The target is a DUF2190 domain-containing protein from Hyphomicrobiales, and the binder is a 73-residue helical minibinder.

Target sequence: MPPHMGSIETLKDTAVLTGTVAERRFITLANAQAGLDGVVKGISAMAGVAGDAIPYVAVGIVDMIAGAEIAAPGLVVSDANGQPIAKAANVNVAGLALNAAPIGGRVRILIR

Starting binder sequence: DYLSEKEFDKEVLKLFRELAKLSPKDAKKFFEWWKKQYKNKLSPEQQQIIEELGYAFLYGKIKWEAFEKFFGV

Predicted starting complex, target first:
Amino acid sequence: MPPHMGSIETLKDTAVLTGTVAERRFITLANAQAGLDGVVKGISAMAGVAGDAIPYVAVGIVDMIAGAEIAAPGLVVSDANGQPIAKAANVNVAGLALNAAPIGGRVRILIR
Amino acid sequence: DYLSEKEFDKEVLKLFRELAKLSPKDAKKFFEWWKKQYKNKLSPEQQQIIEELGYAFLYGKIKWEAFEKFFGV
Repeated sequence: MPPHMGSIETLKDTAVLTGTVAERRFITLANAQAGLDGVVKGISAMAGVAGDAIPYVAVGIVDMIAGAEIAAPGLVVSDANGQPIAKAANVNVAGLALNAAPIGGRVRILIR
Repeated sequence: DYLSEKEFDKEVLKLFRELAKLSPKDAKKFFEWWKKQYKNKLSPEQQQIIEELGYAFLYGKIKWEAFEKFFGV
């Protein structure tokens, strides 16, 4: 784990996965890695595959990798890979980005 | 006794609603005062979240409207 990828976790829970999820990706209510504009319940704390029980952050601030440029702090949604992108016409808010970041950059995501 | 998740959300909205009304200088002073008043009511994790939100709001220019939408009011 890179030394600057951290989290502040006020609520964690366990998900029995229904598919493959990478670490620090949005997880849906169906316990899968979120797709574009997916309905997110949390952020994976570790990677896993279908049938695995993994921890996820339900409430807290999690460092994630931006799936596209986030030009300013603000609302984010999941992209096709479960990564944060700036909300535009999308409706399923996944979190609140606390900093701007280029594509591939570190972004602090508040999730609740 | 720390604030519950719902109480924390309500207090966060109250705080940032007040910060949004103030000049940047007065907002910083109010935020420091507020942190002192709530020191014993916030868990260590809640305190860290408040610090991150305060910094993002006061220096990162997160708009009040984004806070309002995010917390569901």

The site spans strands and loops of the target. It offers nonpolar side chains, including I8, I61, P73, L75, L96, L98 and L110, alongside positively charged K87, R108 and R112. All structures and outcomes here are computed, and none has been checked by experiment. The starting binder, our first working design, cannot be placed on the target with confidence.

## Round 1

Problem: Does changing F to R at position 70 and F to I at position 71 make a poorer binder?

Solution: Yes, it is predicted to be poorer. Helix 4 gives up two aromatic rings, but neither version docks reliably, so contacts cannot explain the decline.

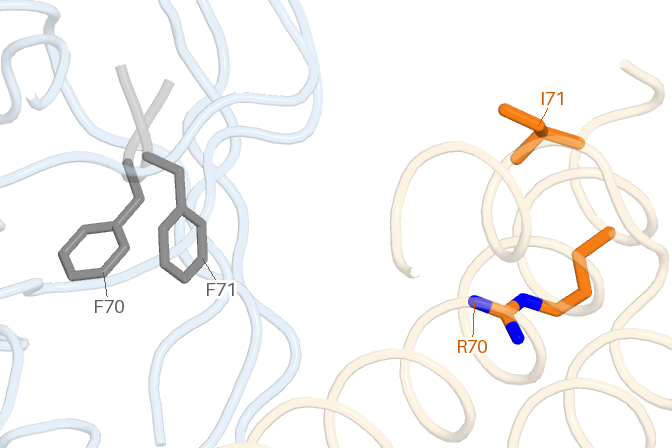
Binder substitutions F to R at 70 and F to I at 71, with old side chains gray, new ones orange and no target residue (otherwise blue) near enough to draw. Each close-up shows one of several predicted models, with close polar atoms joined by dashes; some don't hold up in repeat predictions, and the text doesn't count them.

## Round 2

Problem: Do E to R at position 5, E to Q at position 52 and F to H at position 71 reduce binding?

Solution: Yes, they reduce predicted binding. Two negative charges disappear and a ring becomes more polar, with the binder's placement still uncertain.

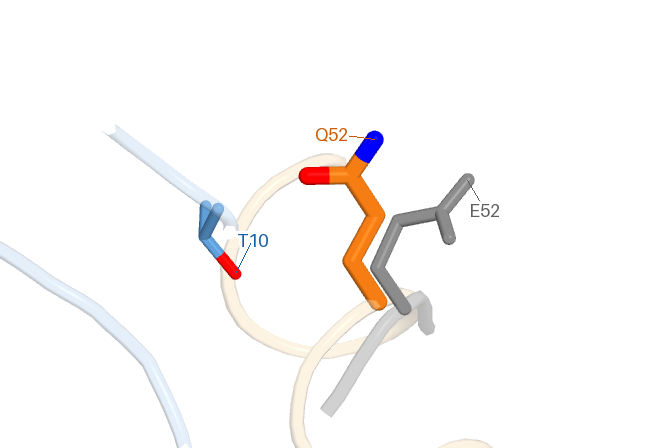
E to Q at position 52 near target T10, with the old binder overlaid on the new pose.

## Round 3

Problem: Would you expect E to W at position 52, I to A at position 62 and F to W at position 70 to loosen the binder's hold?

Solution: Yes, the modelled hold loosens. Two bulky rings and a trimmed loop side chain yield no dependable interface to interpret.

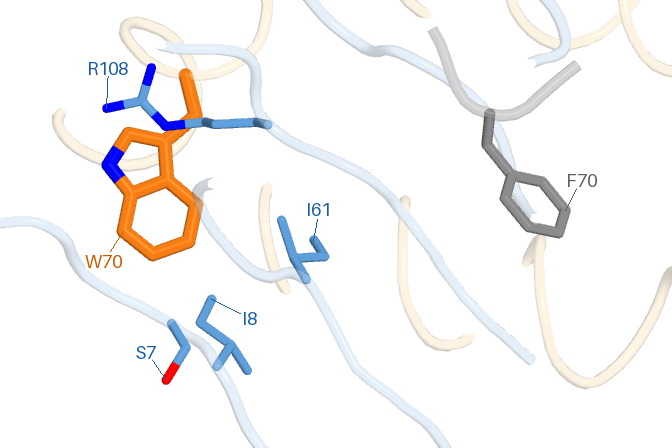
F to W at position 70 near target S7, I8, I61 and R108, with the old binder overlaid on the new pose.

## Round 4

Problem: How does a variant with D to E at position 9 and A to F at position 66 compare with the working design?

Solution: It is predicted to underperform. Both side chains grow, but without a trustworthy pose the cause is unclear. The starting sequence remains the working design.

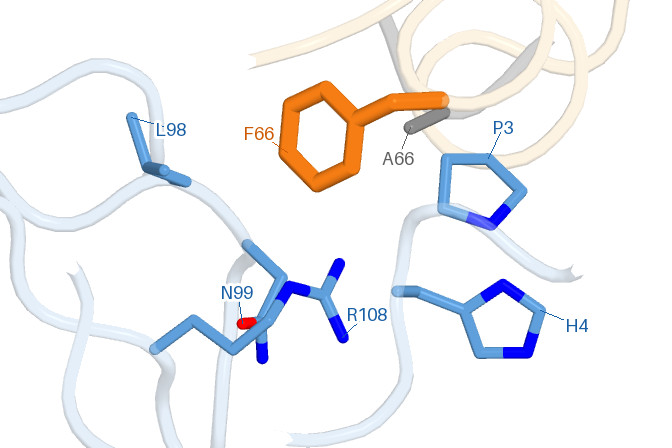
A to F at position 66 near target P3, H4, L98, N99 and R108, with the old binder overlaid on the new pose.

## Round 5

Problem: What is the verdict on I to L at position 62 and K to E at position 69?

Solution: Favorable: predicted binding is far stronger, and both substitutions carry forward. The binder now adopts a well-defined pose. Its loop residue L62 rests against target P73 and L96, while E69 in helix 4 meets target L75.

Leucine branches farther from the backbone than isoleucine and may fit this nonpolar patch better. The charge reversal may also suit a site with several basic residues. Neither substitution can be credited alone.

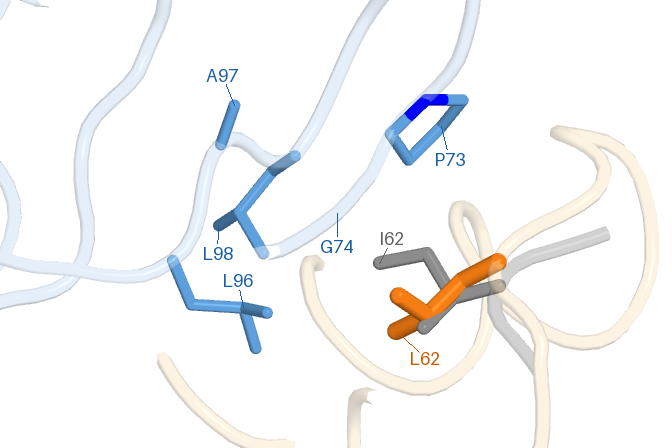
I to L at position 62, with target P73, G74, L96, A97 and L98.

## Round 6

Problem: Is the variant with E to M at position 52 and L to W at position 53 a poorer binder?

Solution: Yes, far poorer in the prediction, and its placement becomes uncertain. In the working design's helix 3, E52 lies against target I61 and forms a salt bridge with target R108, while L53 contacts target L110. Methionine cannot supply that charge pair, and tryptophan may be too bulky for leucine's place.

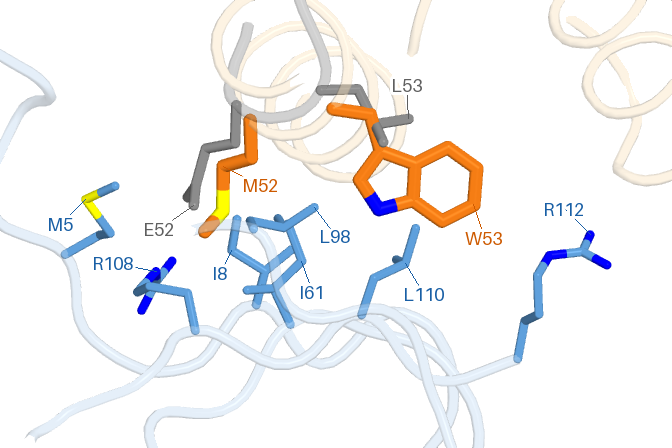
E to M at position 52 and L to W at position 53, overlaid on the earlier pose near target I61, L98, R108 and L110.

## Round 7

Problem: Do E to Q at position 5, K to G at position 61 and W to L at position 64 reduce binding?

Solution: No, they increase predicted binding, and all three join the working design. Position 5 goes from grazing target T10 and V59 to grazing V59 and R112. Position 61 only brushes target P73 either way, and position 64 makes no lasting contact. Elsewhere, binder I49 gains packing against target L110, so the benefit may be indirect.

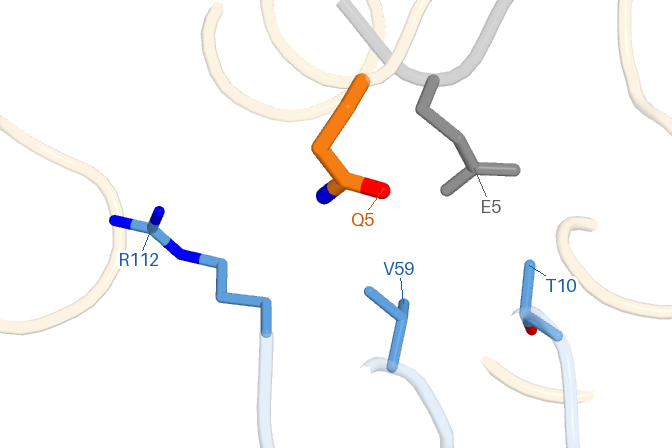
E to Q at position 5, with target T10, V59 and R112.

## Round 8

Problem: Would you expect L to H at position 53, A to G at position 56 and F to V at position 70 to loosen the hold?

Solution: Yes, the predicted hold loosens greatly, leaving no reliable pose. Beforehand, binder L53 and A56 cover target L110 and L98, respectively. Binder F70 nestles among target residues including L75, V93, L96 and L110, and makes a backbone hydrogen bond to R112. Valine probably underfills that space, while histidine adds polarity and glycine can destabilize a helix. Any of these could contribute.

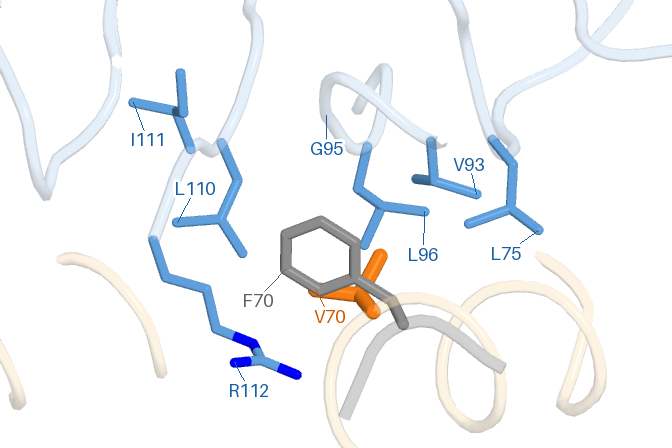
F to V at position 70, overlaid on the earlier pose near target L75, V93, L96 and L110.

## Round 9

Problem: How do I to W at position 49 and A to S at position 66 affect the binder?

Solution: The variant is expected to underperform the working design. Tryptophan keeps isoleucine's contacts with target I61 and L110, adds I8, V59 and G60, and hydrogen-bonds to T10. Position 66 skims the same residues as before. However, binder E69 loses a salt bridge to target K87, and binder F70 loses its hydrogen bond to target R112. Extra bulk in helix 3 may come at helix 4's expense.

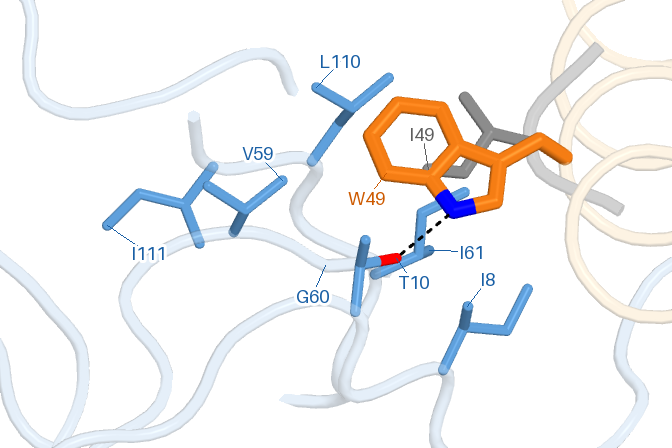
I to W at position 49, with target I8, T10, V59, I61 and L110.

## Round 10

Problem: What is the verdict on E to L at position 52 and F to A at position 70?

Solution: Unfavorable: predicted binding is far weaker, with no settled pose. Leucine cannot form the salt bridge to target R108, and alanine leaves only a methyl group where a ring met target L75, V93 and L96. Two anchors are probably lost together.

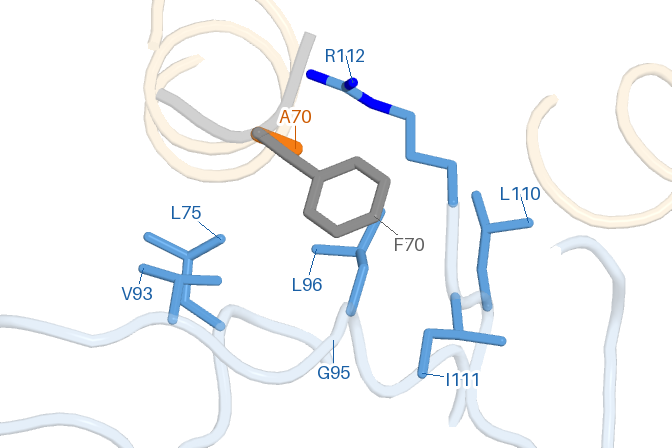
F to A at position 70, overlaid on the earlier pose near target L75, V93, L96 and L110.

## Round 11

Problem: Does changing Y to N at position 38 and Q to K at position 48 make a poorer binder?

Solution: No, it is predicted to be better, and both substitutions are kept. Position 38, in helix 2, has no consistent target contact in either form. In helix 3, Q48 touches target H4 and I8, whereas K48 touches only I8. These contacts do not explain the gain.

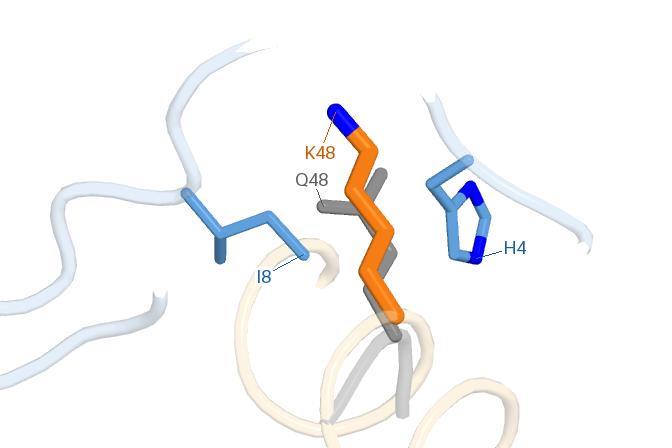
Q to K at position 48, with target H4 and I8.

## Round 12

Problem: Do G to A at position 60 and A to P at position 66 reduce binding?

Solution: Yes, predicted binding falls sharply. Position 60 presses more closely on target P73, and position 66 trades light contact with target G74, L75 and L96 for P73. Despite some new contacts elsewhere, binder K48, I49 and Y55 lose their packing against target I8, L110 and M1, respectively. Proline lacks a backbone amide hydrogen and may distort helix 4, shifting the interface.

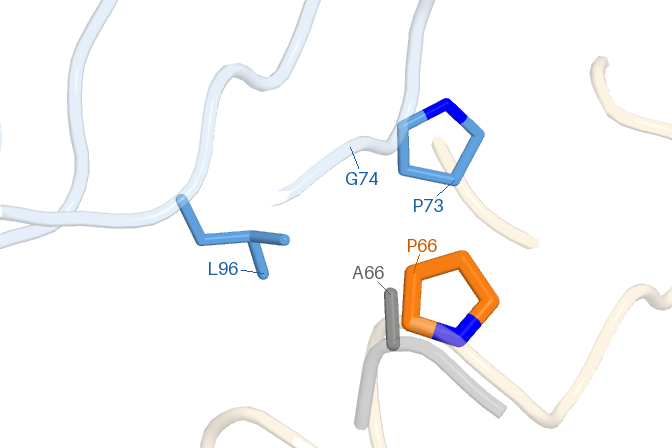
A to P at position 66, with target P73, G74 and L96.

## Round 13

Problem: Would you expect V to I at position 12, G to A at position 60 and V to Q at position 73 to loosen the hold?

Solution: No, the modelled hold is about the same, and the working design stays. Binder positions 12 and 73 make no persistent contact, and A60 merely adds a light touch on target L98 to that on P73. Alanine's tolerance here points toward proline as the trouble in round 12.

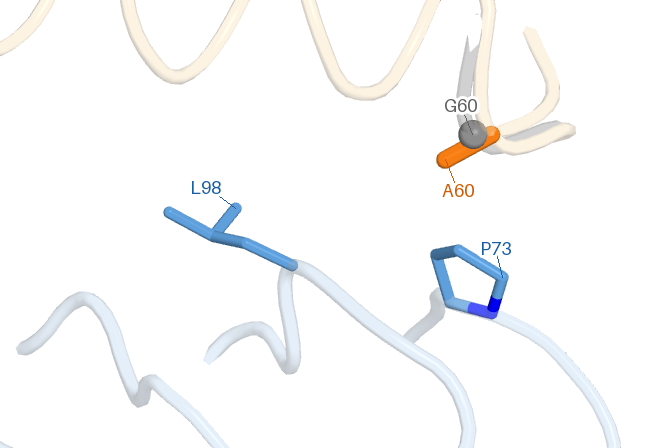
G to A at position 60, with target P73 and L98.

## Round 14

Problem: How does a variant with N to S at position 40 and F to Y at position 57 compare with the working design?

Solution: It roughly matches it in the prediction and is not kept. Neither position engages the target steadily before or after, which may be why a smaller polar side chain and an added hydroxyl matter little.

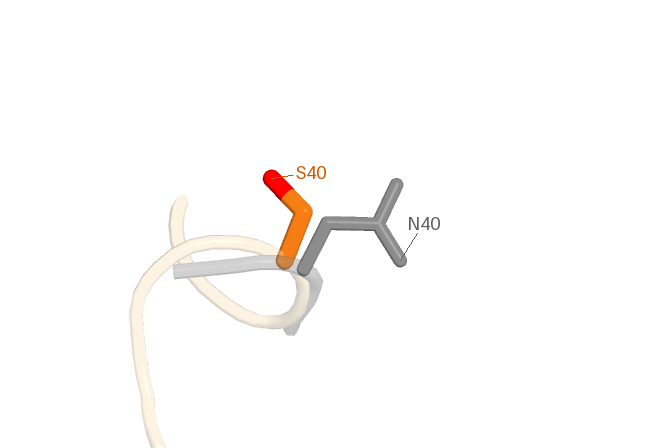
N to S at position 40, with no target residue near enough to draw.

## Round 15

Problem: What is the verdict on L to F at position 58 and G to A at position 60?

Solution: Indifferent: predicted binding hardly changes, and neither is adopted. Position 58 stays out of the interface, and A60 again grazes target P73 and L98. Helix 3 gains contacts with target P3 and H4 but sheds packing against R108 and L110, changes that may cancel.

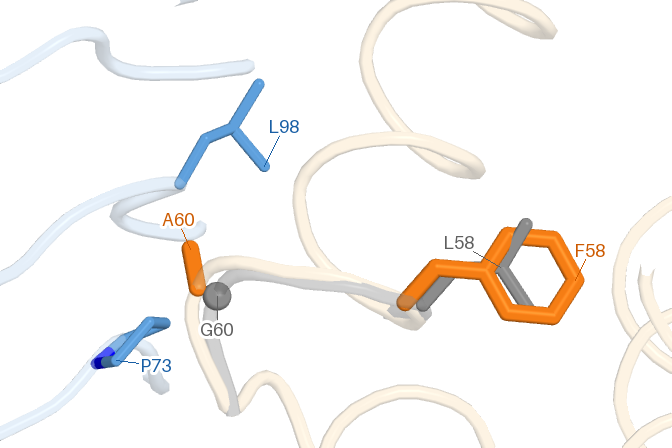
L to F at position 58 and G to A at position 60, with target P73 and L98.

## Round 16

Problem: Is the variant with E to I at position 52, L to F at position 62 and F to E at position 70 a poorer binder?

Solution: Yes, it is predicted to be far poorer and no longer docks convincingly. Isoleucine removes the charge paired with target R108, phenylalanine may crowd target P73 and L96, and glutamate would bring charge into a largely nonpolar patch. Their effects cannot be separated.

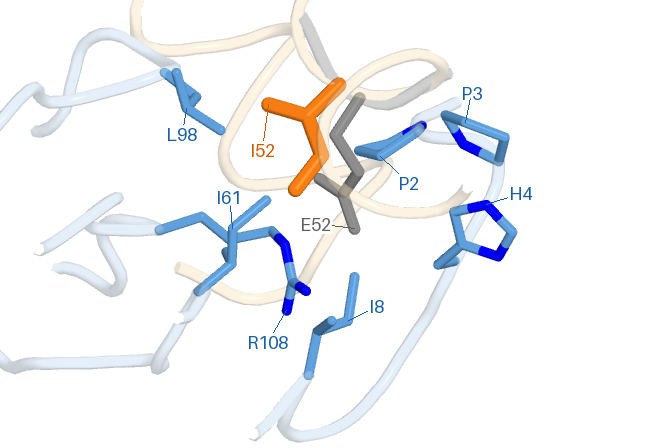
E to I at position 52, overlaid on the earlier pose near target P3, H4, I61 and R108.

## What the predictions favor

The best design comes from round 11 and combines the substitutions of rounds 5, 7 and 11. It has a confidently modelled interface and is predicted to bind far better than the start.

Final sequence: DYLSQKEFDKEVLKLFRELAKLSPKDAKKFFEWWKKQNKNKLSPEQQKIIEELGYAFLYGGLKLEAFEEFFGV

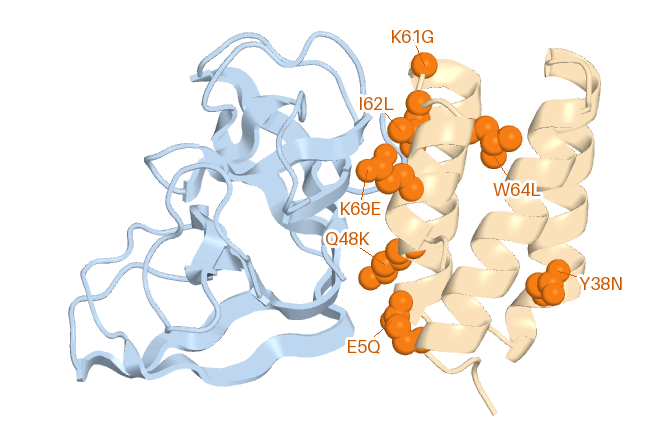
The final complex, with the target pale blue, the binder pale orange and side chains that differ from the start as orange spheres.

The predictions favor a nonpolar core built mainly from helices 3 and 4. Aromatic F70 covers the target patch around L75, V93 and L96, while I49, L53 and F71 meet target L110. Small A56 fits against target L98, and Y55 lies along the target's first three residues. Acidic side chains complement this core: binder D9, E52 and E69 pair with target R112, R108 and K87, respectively. Leucine at 62 and glutamate at 69 are favored as the pair with which a clear pose first appears.

The predictions disfavor a small or charged residue at 70, loss of the acid at 52, and a bulky or polar replacement at 53. They also weigh against tryptophan at 49 and proline at 66. Each of these warnings is an inference from substitutions made in combination.